How can a small helical protein grip a surface that mixes acids, bases and aromatic rings? This site on a bacterial DUF1810 family protein calls for matching charges and hydrogen bonds while also fitting against rings and loops. All structures and outcomes here are computed, and none comes from an experiment.

Target sequence: MNTVERFVKAQGESYGQALTEIKNGRKRSHWMWYVFPQLKGLGRSETARYYGIENRQEAKAYMAHPVLGSRLLEISGELLKLESSDANAVFGRPDDLKLKSSMTLFYLVDGNPTFKAVLDKYFGGEIDDVTADQLDK

Starting binder: SIEEIIFEIDEILDKQLPIYLELQRQAKERERASGEPGSTEGMIFEEFLKAFGFTPENNPLLAQYFALMRLKEYLNEEVKKLE

Modelled complex:
């Protein structure tokens, strides 16, 4: 239940700036790992492991958290408002790929149509197969 | 390759993340003490830090941070030109 506190702490410092950058159409600072989290094991760094979502239960806890869940929906929704549909233009490499993994994870776990809409807009409806294969292992 | 350099830049930024979060925490404390809630609404990361006294000129790790972010942006554009 309280395993998601690391995201609360990190976002308490930087979420507002992350949201502003997305509203402006370009990520300009280093917040991807904890604002658009992905399944643990996809990144190599200690930071990637620290902010990796452990399993389906933790992703559910993330979305059930009144602050974290609301924020993920909010910032994902801002991506749908942008005129651009080019994830590389908004995020740059490699963060564009992290977006795909994150939206895949939360779509498979939570099912909110916002996450599917992001995958449709930016990735032609493709999911991240590695996330799908690793989830529930 | 250019993509490997981009990845290495990301790893450097990852290692320094606790430092960047601490600077942001300190800036948030200064914002709170200022008595002007909401004065930074709409600021990006660099603007927010500068507003509360944290600049590349007075903080070498911030100078490194923004140089690395700009280099990553530049390298991303260079990769597109080769396509």
């Amino acid at each position: 239940m309280n395993t998601v506190e690391r995201f609360v702490k990190a976002q308490g410092e930087s979420y507002g700036q992350a949201l502003t950058e997305i509203k402006n159409g370009r990520k300009r600072s280093h917040w991807m790992w904890y604002v658009f989290p992905q399944l643990k094991g996809l990144g190599r760094s200690e930071t990637a492991r620290y902010y990796g979502i452990e399993n389906r239960q933790e992703a559910k806890a993330y979305m059930a958290h009144p602050v974290l869940g609301s924020r993920l929906l909010e910032i994902s929704g801002e991506l749908l408002k942008l005129e651009s549909s080019d994830a590389n233009a908004v995020f740059g490499r490699p963060d564009d790929l992290k977006l795909k993994s994150s939206m895949t994870l939360f779509y498979l776990v939570d099912g909110n149509p916002t996450f599917k809409a992001v995958l449709d807009k930016y990735f032609g409806g493709e999911i991240d197969d590695v996330t799908a294969d690793q989830l529930d292992k | 390759s250019i993509e490997e350099i981009i990845f290495e830049i990301d790893e450097i930024l990852d290692k320094q993340l606790p430092i960047y979060l601490e600077l942001q925490r300190q800036a948030k404390e200064r914002e709170r003490a200022s008595g002007e809630p909401g004065s930074t609404e709409g600021m990006i990361f660099e603007e927010f830090l500068k507003a509360f006294g944290f600049t590349p000129e007075n903080n070498p790790l911030l100078a490194q941070y923004f140089a690395l972010m700009r280099l990553k942006e530049y390298l991303n554009e260079e990769v597109k030109k080769l396509e």

Each candidate modifies the best design so far and is compared with it. Contact partners are the target's residues, and changes are always in the binder.

## Candidate 1

What follows from Q24E, M43S and I44S? Q24, in helix 1, hydrogen-bonds to target E13 and Q17. In the loop, M43 grazes target Q17 and T20, and I44 rests on target E21.

The set is predicted to be deleterious. E24 loses the hydrogen bonds and S44 has no steady partner. An acid beside target E13 may also be repelled.

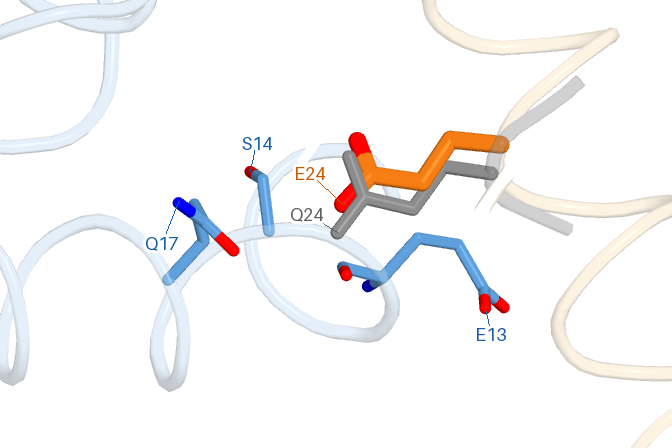
Q24E beside target E13, S14 and Q17, with the old side chain gray, the new one orange and target residues blue. The close-ups each come from a single predicted structure, whose polar contacts are dashed; the text goes by what most predictions agree on, which may be fewer bonds.

## Candidate 2

How do L21D and K80Y fare? L21, in helix 1, lies against target Y34, while K80, in helix 3, brushes target N88 and A89.

The prediction is deleterious. Y80 meets target N88 and R93, but D21 hardly reaches Y34, perhaps being too short and charged for that aromatic patch.

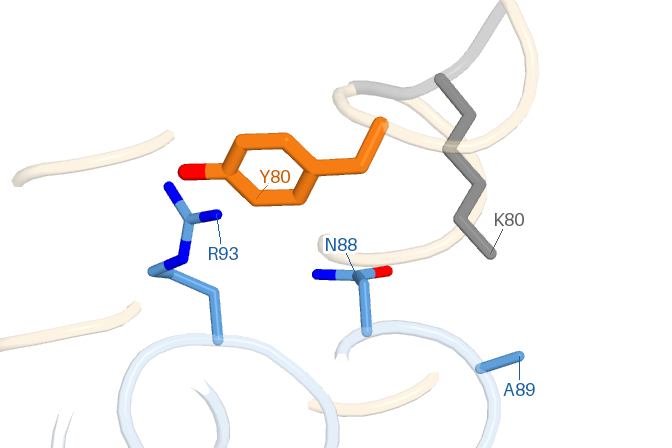
K80Y with target N88, A89 and R93.

## Candidate 3

What about D14E, R25K, M69Q and E73I? In helix 1, D14 hydrogen-bonds to target H30, W33, S45 and T47, and R25 leans on target E13. In helix 3, M69 touches target S29 and E73 pairs with target R28.

Together they are predicted to be strongly deleterious, leaving no reliable binding mode. One extra methylene may misalign D14's network, though four changes share the result.

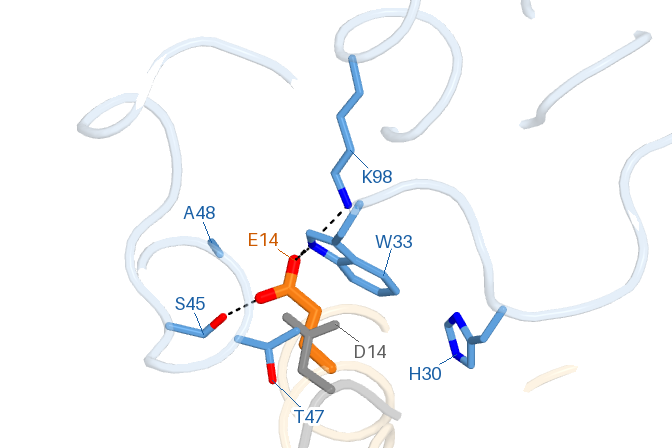
D14E among target H30, W33, S45, T47 and K98.

## Candidate 4

What do D10T and L13A do to helix 1? D10 rests on target P94 and forms a salt bridge with target K98, despite nearby D95. L13 sits against target H30.

A severely deleterious effect is predicted, and the binder cannot be placed confidently. Losing a charge pair, nonpolar bulk or both could explain it.

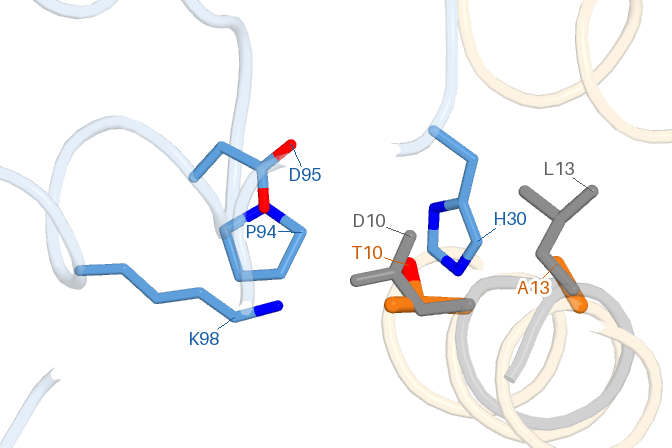
D10T and L13A near target H30, P94, D95 and K98.

## Candidate 5

How does the interface respond to L21Q and M69Y? The leucine contacts target Y34 and the methionine target S29.

This pair is predicted to be beneficial and is carried forward. Q21 hydrogen-bonds to target Y51. Y69 lies along target R28, S29 and H30, hydrogen-bonding to K27 and the S29 backbone. Binder E11 gains a salt bridge to target R44, while binder K72 loses its bridge to D95. Both new side chains combine reach with a polar tip, which probably helps.

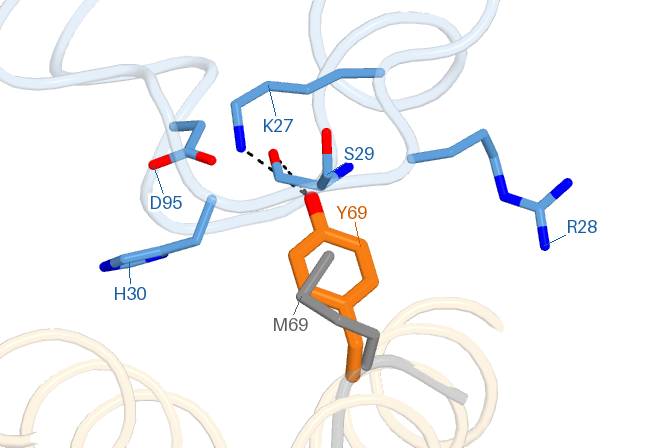
M69Y beside target K27, R28, S29 and H30.

## Candidate 6

What happens with D10N, L13Q, Y65W and E77L? D10 pairs with target K98 and L13 touches target H30. In helix 3, Y65 contacts target S29 and H30, and E77 has no steady partner.

The combination is predicted to be highly deleterious, with no dependable docking. Neutralizing D10 and making position 13 polar are plausible causes, though neither is isolated.

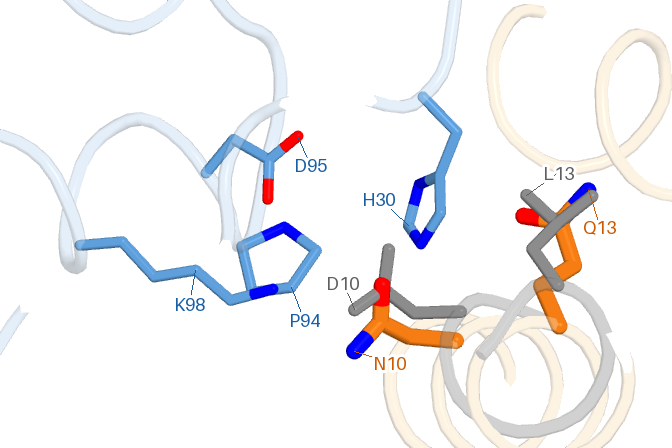
D10N and L13Q near target H30, P94, D95 and K98.

## Candidate 7

What comes of G42R and K72I? Loop residue G42 skims target T20, and K72, in helix 3, sits near the like-charged target K27.

Prediction marks them as strongly deleterious, and the binder's placement becomes uncertain. The old contacts don't explain this, although the loop may need glycine's flexibility.

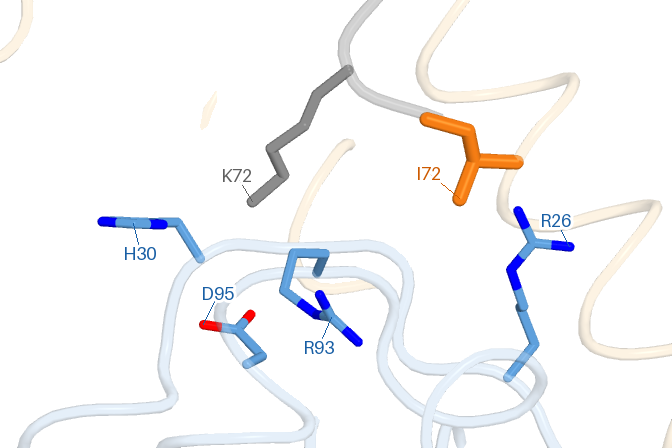
K72I overlaid on the earlier pose, with target R26, H30, R93 and D95.

## Candidate 8

How do F45V, Y65F and K80R play out? F45, in helix 2, touches target S29 and bonds to target E21 through its backbone. Y65 contacts target S29 and H30, including a hydrogen bond, and K80 rests on target N88.

All three are kept, as the set is predicted to be beneficial. V45 retains its contacts and adds target Q17, while F65 touches only H30. R80 hydrogen-bonds to N88's side chain and backbone, plausibly thanks to arginine's multiple donors. Binder K72 and E77 form salt bridges with target D95 and R26, respectively.

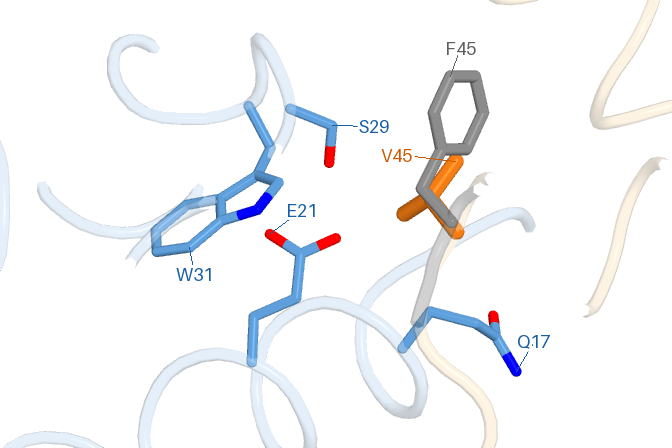
F45V among target Q17, E21, S29 and W31.

## Candidate 9

What is the effect of L13F, L17R and E73L? Both helix 1 leucines contact target H30, and L17 also meets Y34. E73 pairs with target R26 and R28.

It is predicted to be severely deleterious, and no convincing complex emerges. Larger side chains may crowd the target's rings, while leucine cannot replace E73's charge.

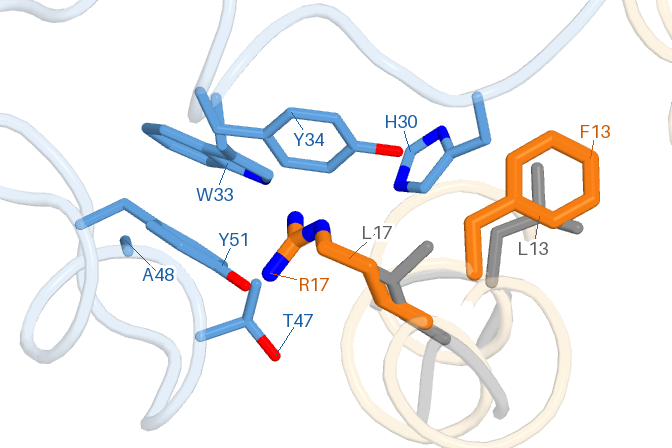
L17R and L13F overlaid on the earlier pose, near target H30, W33, Y34 and Y51.

## Candidate 10

And V45A with E73L? V45 contacts target Q17, E21 and S29, and E73 bridges the two target arginines.

These are predicted to be deleterious. A45 keeps only Q17, and L73 merely grazes the basic loop. Reduced packing and lost salt bridges probably outweigh a new pairing of binder R80 with target D86.

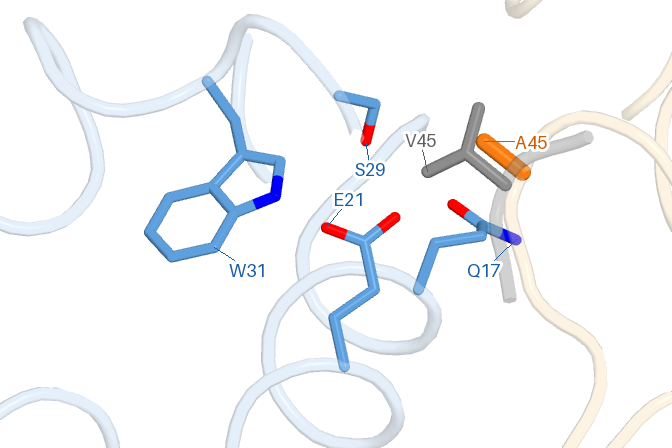
V45A with target Q17, E21, S29 and W31.

## Candidate 11

Where do L13N, M43H, E73D and R80E lead? The old residues contact target H30, Q17 and T20 (faintly), R26 and R28, and N88, respectively.

The predicted result is strongly deleterious. The binder shifts, N13 moves to target W33, and binder D14 loses its bond to H30. H43 gains a backbone bond to Q17, but D73 and E80 lack steady partners. Aspartate may be too short to reach the arginines.

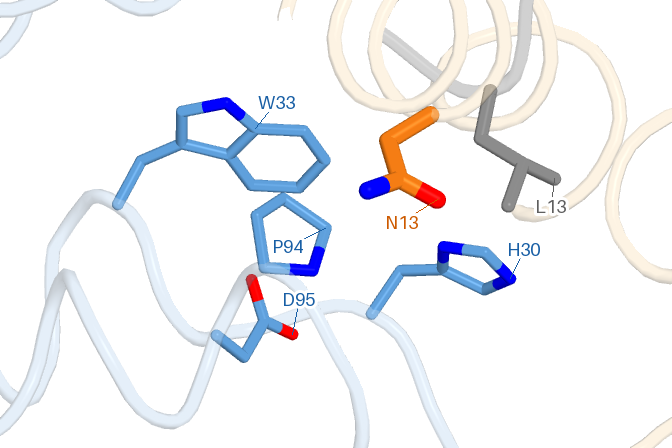
L13N near target H30, W33, P94 and D95.

## Candidate 12

What do F7I, T40S, I44E and F65I bring? F7, in helix 1, covers target R93 and P94. Loop residue T40 grazes target Q17, I44 touches target E21, and F65 meets target H30.

The group is predicted to be beneficial and becomes the best design so far. I7 keeps P94, and I65 has no steady target contact. S40 hydrogen-bonds to Q17, E44 to target N24, and binder Q24 to target S14. These bonds may compensate for lost packing and for placing E44 near acidic E21.

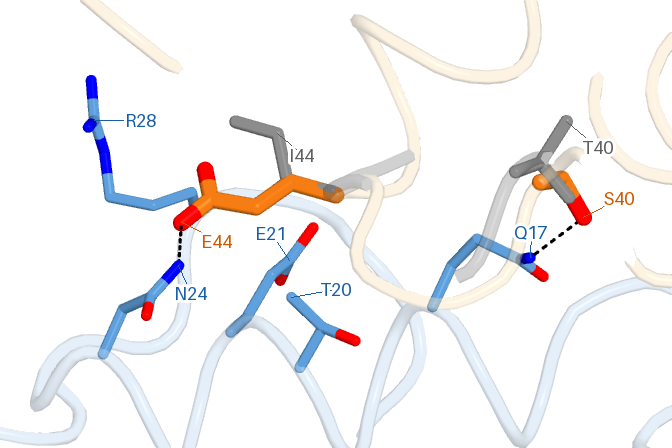
I44E and T40S with target Q17, T20, E21 and N24.

## Candidate 13

How are E46Y and Y69W received? E46, in helix 2, brushes target R28. Y69 lines target R28 through H30 and hydrogen-bonds to K27.

They are predicted to be deleterious. Y46 reaches target S29, and W69 trades the K27 bond for one to R28's backbone. Binder L13 loses H30 and D14 loses contacts with target S45 and T47, suggesting that the added bulk displaces helix 1.

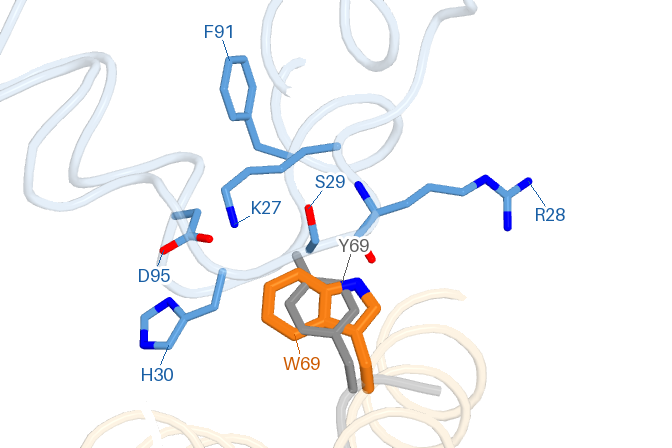
Y69W along target K27, R28, S29 and H30.

## Candidate 14

What results from Q24S and R70W? Q24 hydrogen-bonds to target S14. R70, in helix 3, bonds to target R28's backbone despite their like charges.

A markedly deleterious outcome is predicted. S24 only skims target E13, W70 finds no steady partner, and binder S40 loses its bonds to Q17. The long polar side chains may have secured both regions.

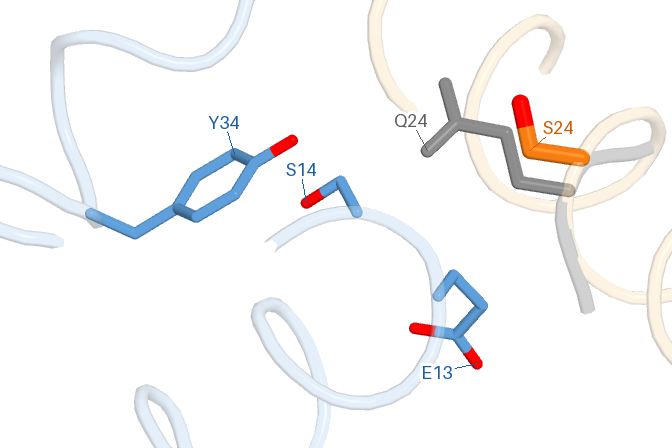
Q24S near target E13, S14 and Y34.

## Candidate 15

What about Y20K, E44K and F48S? Y20, in helix 1, grazes target S29 and H30. E44 bonds to target N24 beside E21, and F48, in helix 2, rests on target Q17.

The trio is predicted to be strongly deleterious, with no trustworthy pose. Lysine might seem suited to E21, but removing two aromatic rings could disrupt packing and mask any benefit.

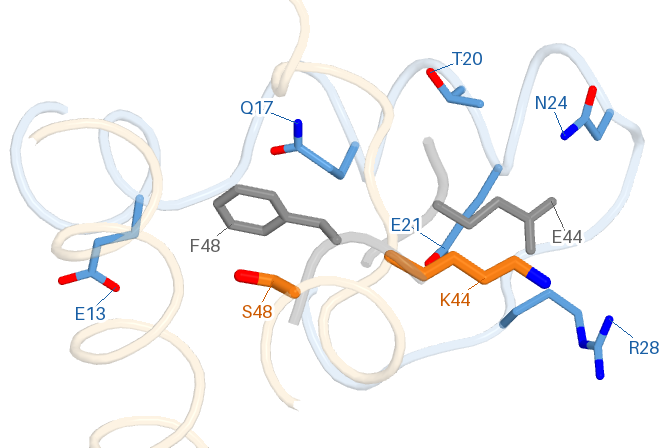
E44K and F48S overlaid on the earlier pose, with target Q17, E21, N24 and R28.

## Candidate 16

How do E11T, L17G and E44N fare? E11, in helix 1, pairs with target R44, L17 contacts target Y34, and E44 bonds to target N24.

These changes are predicted to be highly deleterious, leaving the docking unresolved. Glycine removes packing and tends to destabilize helices, and the lost salt bridge may contribute.

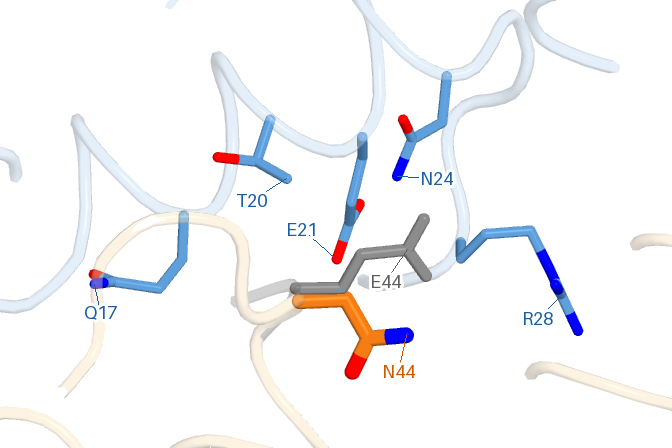
E44N overlaid on the earlier pose, near target E21, N24 and R28.

## Candidate 17

What follows from Y20I and K72Y? Y20 lightly contacts target S29 and H30, and K72 pairs with target D95 near K27.

The pair is predicted to be deleterious. I20 has no steady partner, while Y72 bonds to the backbone of target F91 and R93. That may not repay the lost salt bridge and the hydrogen bonds lost at binder Q24 and S40.

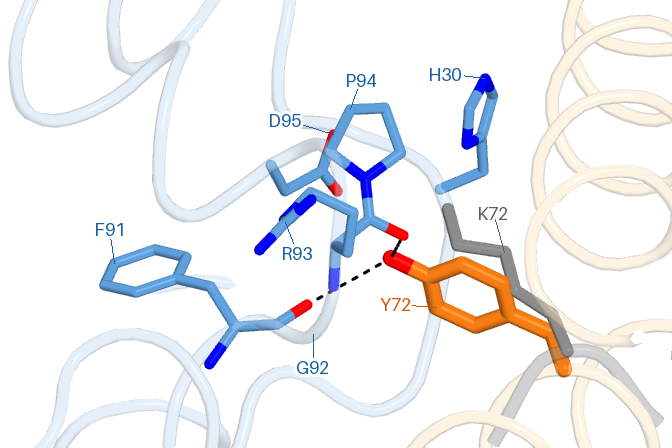
Y72, from the K72Y change, near target F91, G92, R93 and D95.

## What the target wants

Candidate 12 is the best overall, with a predicted interface that is confident and far better than the starting one. It carries L21Q, M69Y, F45V, K80R, F7I, T40S, I44E and Y65I (by way of phenylalanine).

Final binder: SIEEIIIEIDEILDKQLPIYQELQRQAKERERASGEPGSSEGMEVEEFLKAFGFTPENNPLLAQIFALYRLKEYLNEEVRKLE

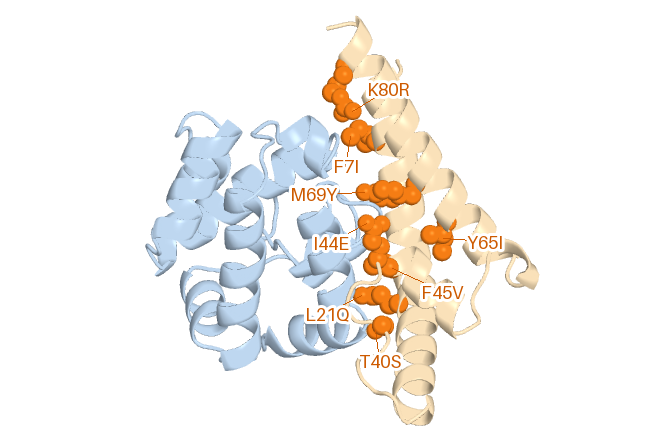
The final complex, with the target pale blue, the binder pale orange and side chains that differ from the start as orange spheres.

Because changes came in groups, each preference is an inference. In helix 1, the predictions favor aspartate at 14 for the pocket formed by target H30, W33, S45 and T47, and acids at 10 and 11 for target K98 and R44. Leucines at 13 and 17 suit target H30 and Y34, and glutamines at 21 and 24 reach target Y51 and S14.

In the loop and helix 2, they favor S40 and E44 for hydrogen bonds to target Q17 and N24, with V45 and F48 packing against Q17. In helix 3, tyrosine at 69 and glutamate at 73 fit the target's basic loop, lysine at 72 pairs with target D95, and arginines at 70 and 80 bond to target R28 and N88. Position 65 needs no aromatic ring.

The predictions argue against replacing the leucines at 13 and 17, removing the acids at 10 and 73, shortening Q24, and adding tryptophan beside the basic loop.